# Designing a minibinder against a DUF4164 family protein

The target is a DUF4164 family protein from Neoroseomonas oryzicola.

Target sequence: MTEQSEPGAPARLDWLELSEDLQAVVDASRDVATAVDRLTAEHDRLGGTNDARQLQEALDNANQNLASAADALDRATRRLSEKAVAIVGLALDAEHGRM

Starting binder sequence: VSEEEFERAEARFARAFVRVVLGEGDEDEFLEAERALVEAQTGEPPDEEEARRRFERTRRVGFRLMPPSLRREIRRRLA

Every structure and binding effect described here is inferred by computation, not observed in an experiment.

## 1. What does R15K do in the binder's first helix?

Result: The swap is predicted to be tolerated, with no real change, and the starting design remains the incumbent.

The binder's Arg15 rests against the target's Ala91. Lysine keeps that contact, reaches Ala94 and forms a salt bridge with Glu95. Both side chains are long and positively charged, which may be why the added contacts bring no clear gain.

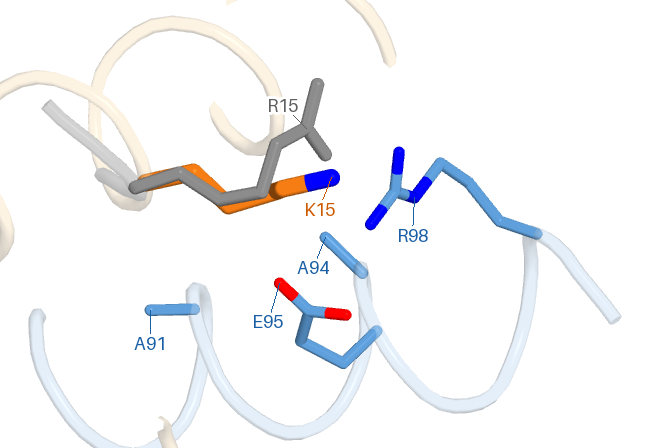
R15K beside the target's Ala91, Ala94, Glu95 and Arg98, with the old side chain in gray, the new one in orange and target residues in blue. The close-ups each come from a single predicted structure, whose polar contacts are dashed; a bond that most other predictions lack is treated as absent in the text.

## 2. How does Q41Y fare in the second helix?

Result: This design is less likely to bind, by the model, so Gln41 stays.

Glutamine hydrogen-bonds to the target's Asp14, whereas tyrosine only grazes Leu13, Asp14 and Trp15. Some neighbors gain contacts, but the binder's Phe17 and Phe30 lose touch with Trp15, and Glu34 loses its hydrogen bond to it. The bulky ring seems to unsettle the fit around this tryptophan.

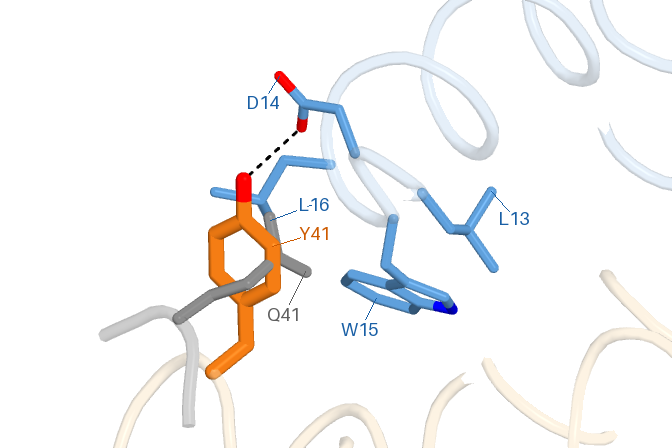
Q41Y with the target's Leu13, Asp14, Trp15 and Leu16.

## 3. What happens with F17T in the first helix?

Result: The swap is expected to hurt badly and is dropped.

The binder's Phe17 lies against the target's Trp15, Leu18 and Ile87, an oily surface that suits a broad ring. With threonine, the model finds no convincing way to seat the binder. A small, polar side chain probably leaves too much of that space empty.

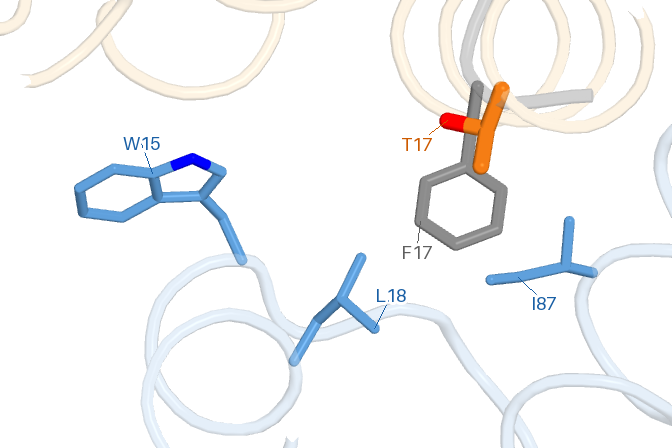
F17T with the target's Trp15, Leu18 and Ile87.

## 4. What about reversing a first-helix charge with E10R?

Result: E10R is predicted to be severely damaging, and the incumbent stands.

The binder's Glu10 hydrogen-bonds to the backbone of the target's Leu13 and leans on Leu13 and Leu90. The arginine design has no reliable modelled position on the target. Arginine cannot replace glutamate as a hydrogen-bond acceptor, and its charge may sit poorly near the target's Arg12.

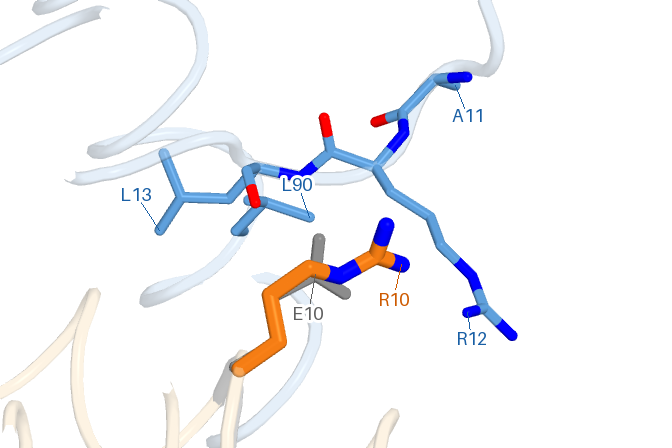
E10R laid onto the earlier design's pose, with the target's Ala11, Arg12, Leu13 and Leu90.

## 5. What does a hydroxyl do to the first helix in F13Y?

Result: By the model, this design is more likely to bind. It becomes the incumbent.

The binder's Tyr13 keeps phenylalanine's contacts with the target's Leu13 and Trp15 and adds Leu18. Its neighbors adjust: Leu37 and Val38 now meet Trp15 in place of Phe17 and Phe30, Phe17 reaches the target's Ala84, and Arg54 leaves Ser19. No hydrogen bond from the hydroxyl to the target appears, so the gain plausibly comes from a snugger fit.

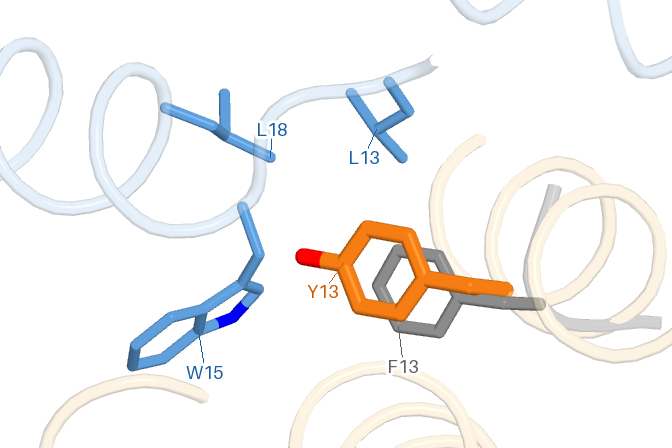
F13Y with the target's Leu13, Trp15 and Leu18.

## 6. How does V21L play out late in the first helix?

Result: The swap is expected to hurt a great deal. The F13Y design remains the incumbent.

The binder's Val21 has no consistent contact with the target, and leucine only brushes Ala84. Meanwhile, the binder's Leu65 and Met66 both lose Ala84, and Leu65 loses a backbone hydrogen bond to Ser81. The longer side chain may crowd these neighbors away from the target.

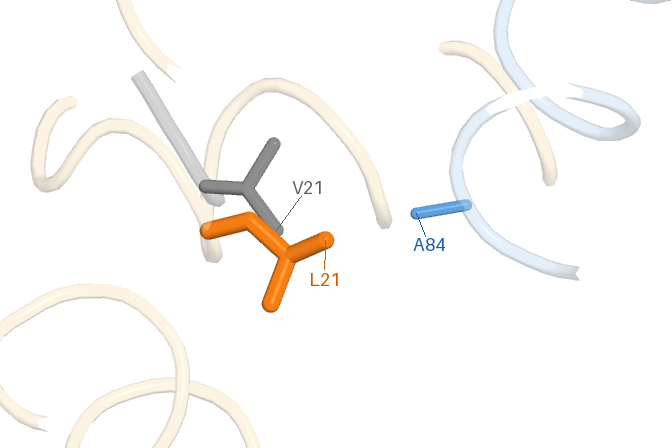
V21L with the target's Ala84.

## 7. What follows from V38R in the second helix?

Result: V38R is predicted to be damaging and is not kept.

The binder's Val38 sits against the target's Trp15, while arginine merely skims Trp15, Leu16 and Ser19. The binder's Glu10 and Tyr13 also lose Leu13, including Glu10's hydrogen bond, despite new contacts from Glu10 to Trp15 and Arg57 to Gln23. A long, charged side chain seems a poor substitute for a compact hydrophobic one here.

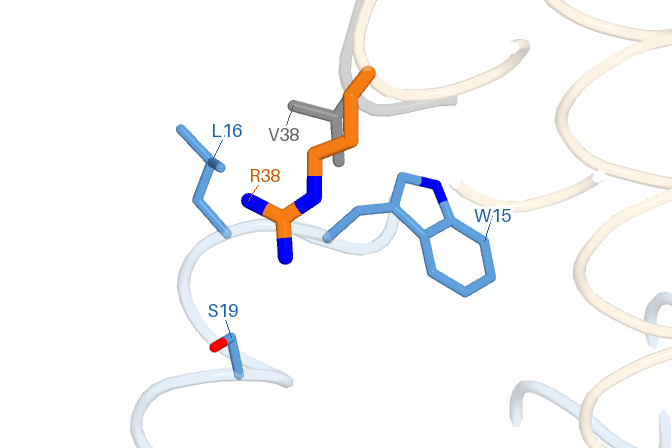
V38R with the target's Trp15, Leu16 and Ser19.

## 8. What is the effect of A14L in the first helix?

Result: This design is far less likely to bind, by the model, so alanine stays.

The binder's Ala14 tucks against the target's Leu90 and Ala91. With leucine, no dependable arrangement of the complex emerges. The helices probably approach too closely here to admit such a large side chain.

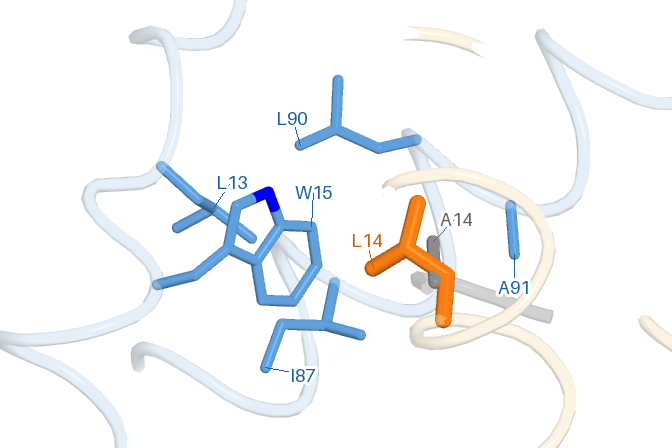
A14L with the target's Leu13, Trp15, Ile87, Leu90 and Ala91.

## 9. How does R57F fare in the third helix?

Result: The swap is predicted to be highly damaging, and the incumbent holds.

The binder's Arg57 lies along the target's Leu22 and Val26, while phenylalanine meets Val25 and Val26. The binder's Leu70 gains Val85, but Val61 loses Leu22 and Glu34 loses its hydrogen bond to Trp15. A rigid ring may shift the binder where flexible arginine can follow the surface.

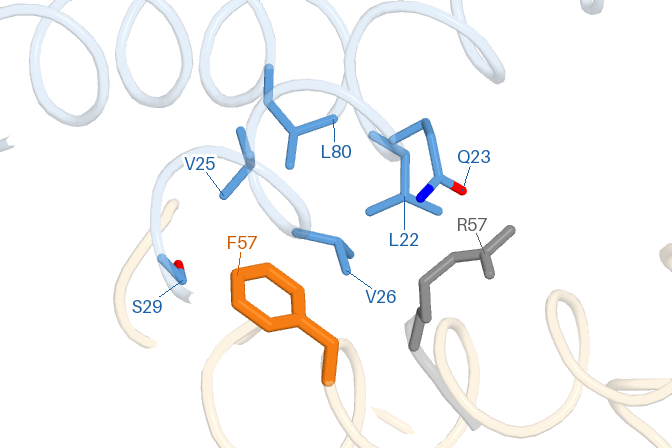
R57F with the target's Leu22, Gln23, Val25, Val26, Ser29 and Leu80.

## 10. What does T42L do in the second helix?

Result: T42L is expected to help, and it joins F13Y in a new incumbent.

The binder's Thr42 makes no lasting contact with the target. Leucine, longer and fully nonpolar, reaches Trp15 and Leu16, and elsewhere the binder's Leu78 picks up Ala91. Covering more of the hydrophobic surface around the tryptophan is the likely benefit.

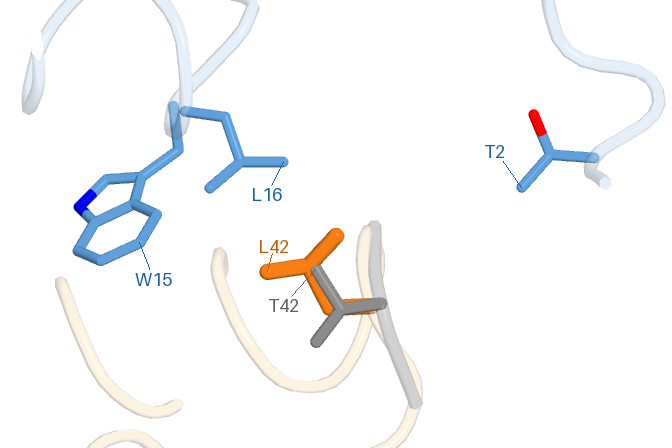
T42L with the target's Thr2, Trp15 and Leu16.

## 11. What happens with L65F in the third helix?

Result: The model makes this design less likely to bind, and Leu65 is retained.

Leucine contacts the target's Leu80 and Ser81. Phenylalanine keeps both and adds Val25, but the binder's Leu78 slips off Ala91. The contacts do not clearly explain the outcome, though the ring may be too bulky to sit comfortably.

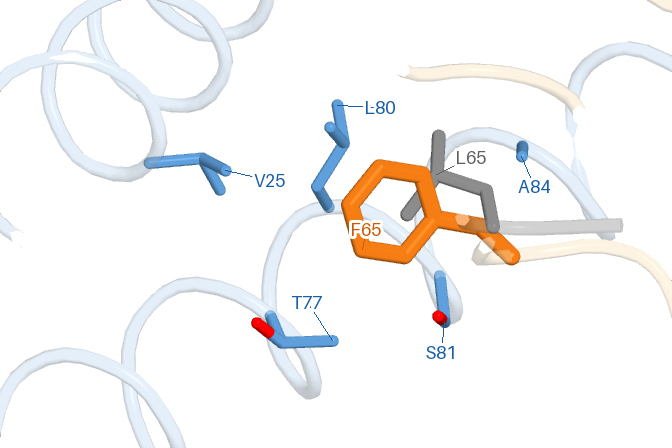
L65F with the target's Val25, Thr77, Leu80, Ser81 and Ala84.

## 12. What about M66F in the loop after the third helix?

Result: The swap is predicted to be advantageous. The incumbent now carries F13Y, T42L and M66F.

The binder's Met66 touches only the target's Ala84, whereas phenylalanine spreads across Ala84, Val85 and Val88. These small hydrophobic residues line one face of a helix, and a flat ring probably covers them better than a slender methionine.

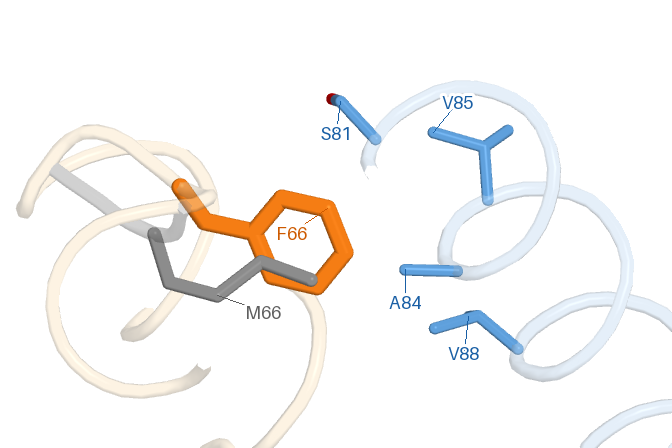
M66F with the target's Ser81, Ala84, Val85 and Val88.

## 13. What does F6L do early in the first helix?

Result: F6L is expected to neither help nor hurt, so the incumbent keeps Phe6.

Phenylalanine rests on the target's Arg12, a contact that leucine does not hold. The binder's Glu10 gives up Leu13 and Leu90 but forms a salt bridge with Arg12, and Leu65 gains a backbone hydrogen bond to Ser81. The gains and losses may simply cancel.

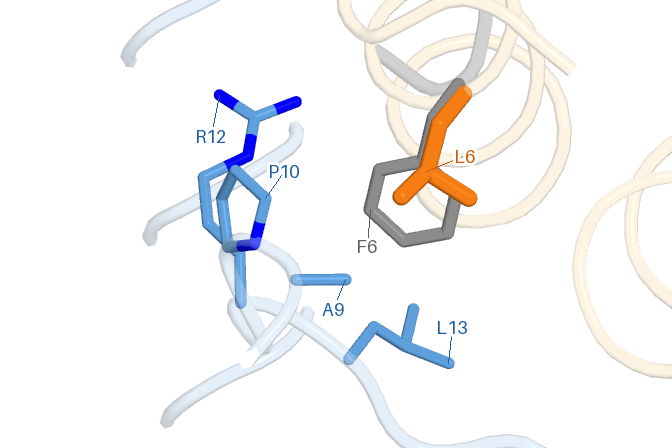
F6L with the target's Ala9, Pro10, Arg12 and Leu13.

## 14. How does L65V fare in the third helix?

Result: This swap is expected to hurt and is set aside.

Valine preserves leucine's contacts with the target's Leu80 and Ser81 and adds a backbone hydrogen bond to Ser81. However, the binder's Val61 loses Leu22 and Phe66 loses Val85. Since both a larger and a smaller side chain cost contacts elsewhere, leucine may provide the spacing that suits its neighbors.

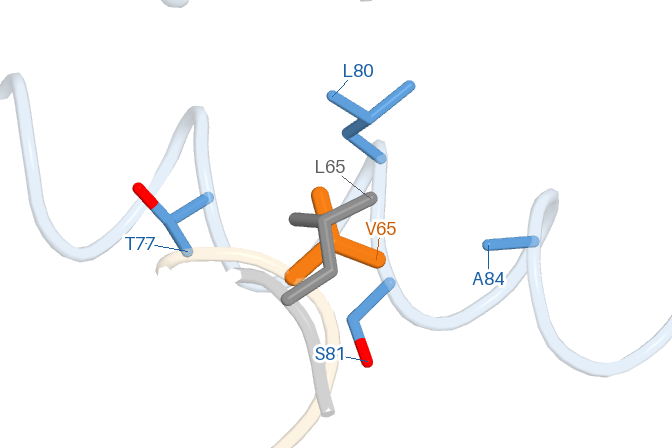
L65V with the target's Thr77, Leu80, Ser81 and Ala84.

## 15. What follows from V38I in the second helix?

Result: The design is about as likely to bind as the incumbent, by the model, and Val38 stays.

Isoleucine meets the target's Trp15 just as valine does. The binder's Phe6 loses Arg12 and Arg57 loses a hydrogen bond to Gln23, at no evident cost. Taken with V38R, this suggests that the position suits a branched hydrophobic residue, with a little latitude in size.

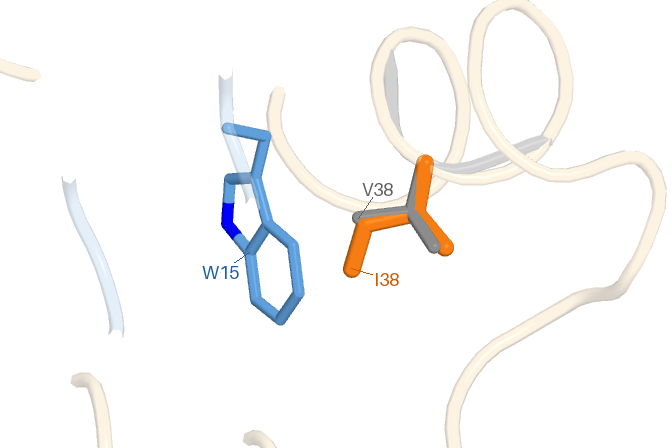
V38I with the target's Trp15.

## 16. What is the effect of F17L in the first helix?

Result: F17L is predicted to be very damaging, leaving the incumbent in place.

The binder's Phe17 now spans the target's Leu18, Ala84 and Ile87, while leucine reaches only Ile87. The binder's Val18 trades Ile87 and Val88 for Ala91, and Val61 loses Leu22. With threonine also faring poorly, the site appears to need the ring's size and shape as well as its oiliness.

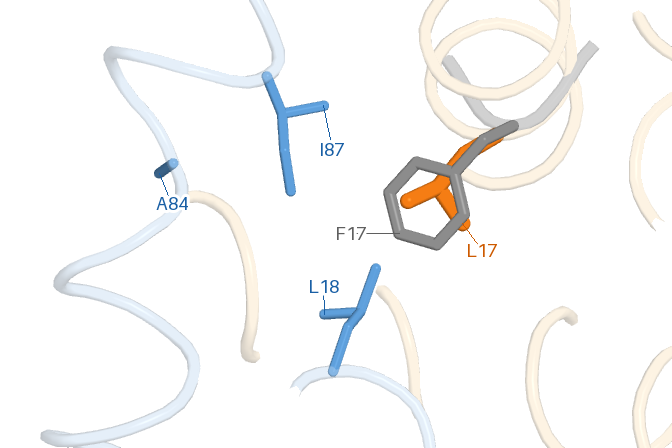
F17L with the target's Leu18, Ala84 and Ile87.

## 17. What does E34L do in the second helix?

Result: By the model, this design is much less likely to bind, so Glu34 remains.

Glutamate both rests against the target's Trp15 and hydrogen-bonds to it, presumably through the ring NH. Leucine keeps the touch but cannot make the bond. The binder's Leu42 also loses Trp15 and Phe17 loses Ala84, although Arg54 gains Ser19. The hydrogen bond may hold the tryptophan in position for the residues around it.

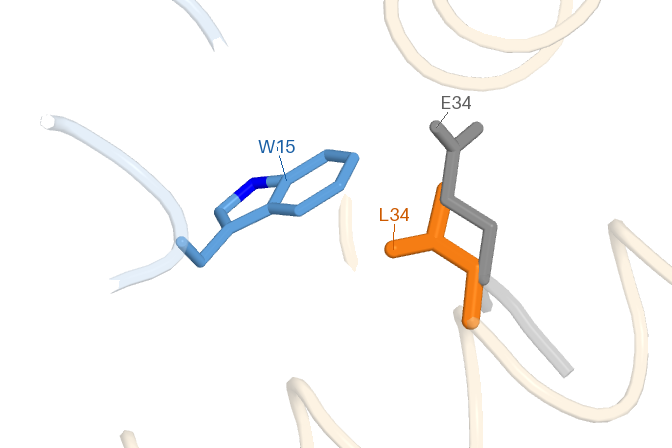
E34L with the target's Trp15.

## 18. How does V61I play out in the third helix?

Result: The swap is predicted to be tolerated, without a clear gain, and is not adopted.

Valine and isoleucine both contact the target's Leu22 and Val25. The extra carbon seems to fit without finding a new partner.

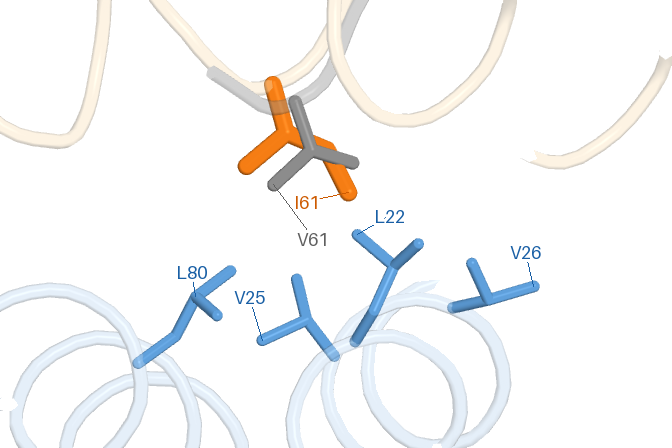
V61I with the target's Leu22, Val25, Val26 and Leu80.

## The best design

The final incumbent carries F13Y, T42L and M66F. It is far more likely to bind than the starting design, by the model, and its interface is predicted with confidence.

Final binder sequence: VSEEEFERAEARYARAFVRVVLGEGDEDEFLEAERALVEAQLGEPPDEEEARRRFERTRRVGFRLFPPSLRREIRRRLA

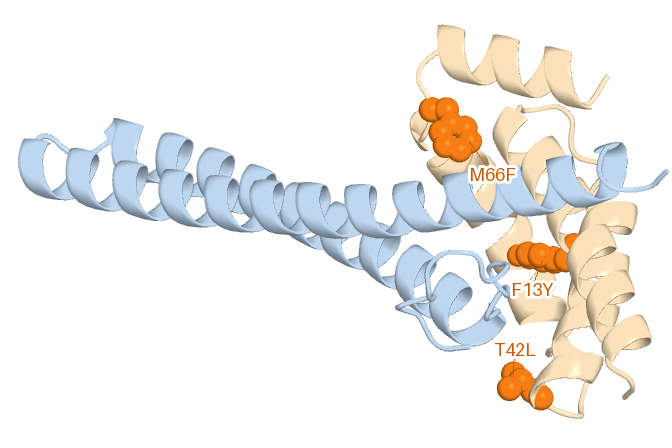
The whole final complex, with the target in pale blue, the binder in pale orange and the side chains that differ from the start as orange spheres.

## What this target wants from a binder

The predictions favor surrounding the target's Trp15. The binder does this with Tyr13, Leu37, Val38 (or isoleucine) and Leu42, together with hydrogen bonds from Glu34 and Gln41. Nearby, the binder's Glu10 hydrogen-bonds to the backbone of the target's Leu13.

Along the target's helical surface, the predictions favor matching hydrophobic side chains to the available room. The binder's position 17 wants phenylalanine against Leu18, Ala84 and Ile87, and position 66 benefits from the same ring over Ala84, Val85 and Val88. Alanine suits position 14, opposite Leu90 and Ala91, and leucine suits position 65, opposite Leu80 and Ser81. Near the target's Leu22, the binder does well with arginine at 57 and valine or isoleucine at 61. Binder positions 6 and 15 each accept a conservative swap.

The predictions argue against enlarging the binder's Ala14 or Val21, shrinking Phe17, resizing Leu65, or putting arginine at 10 or 38. They also disfavor trading Glu34, Gln41 or Arg57 for leucine or aromatic rings, even with hydrophobic target residues close by.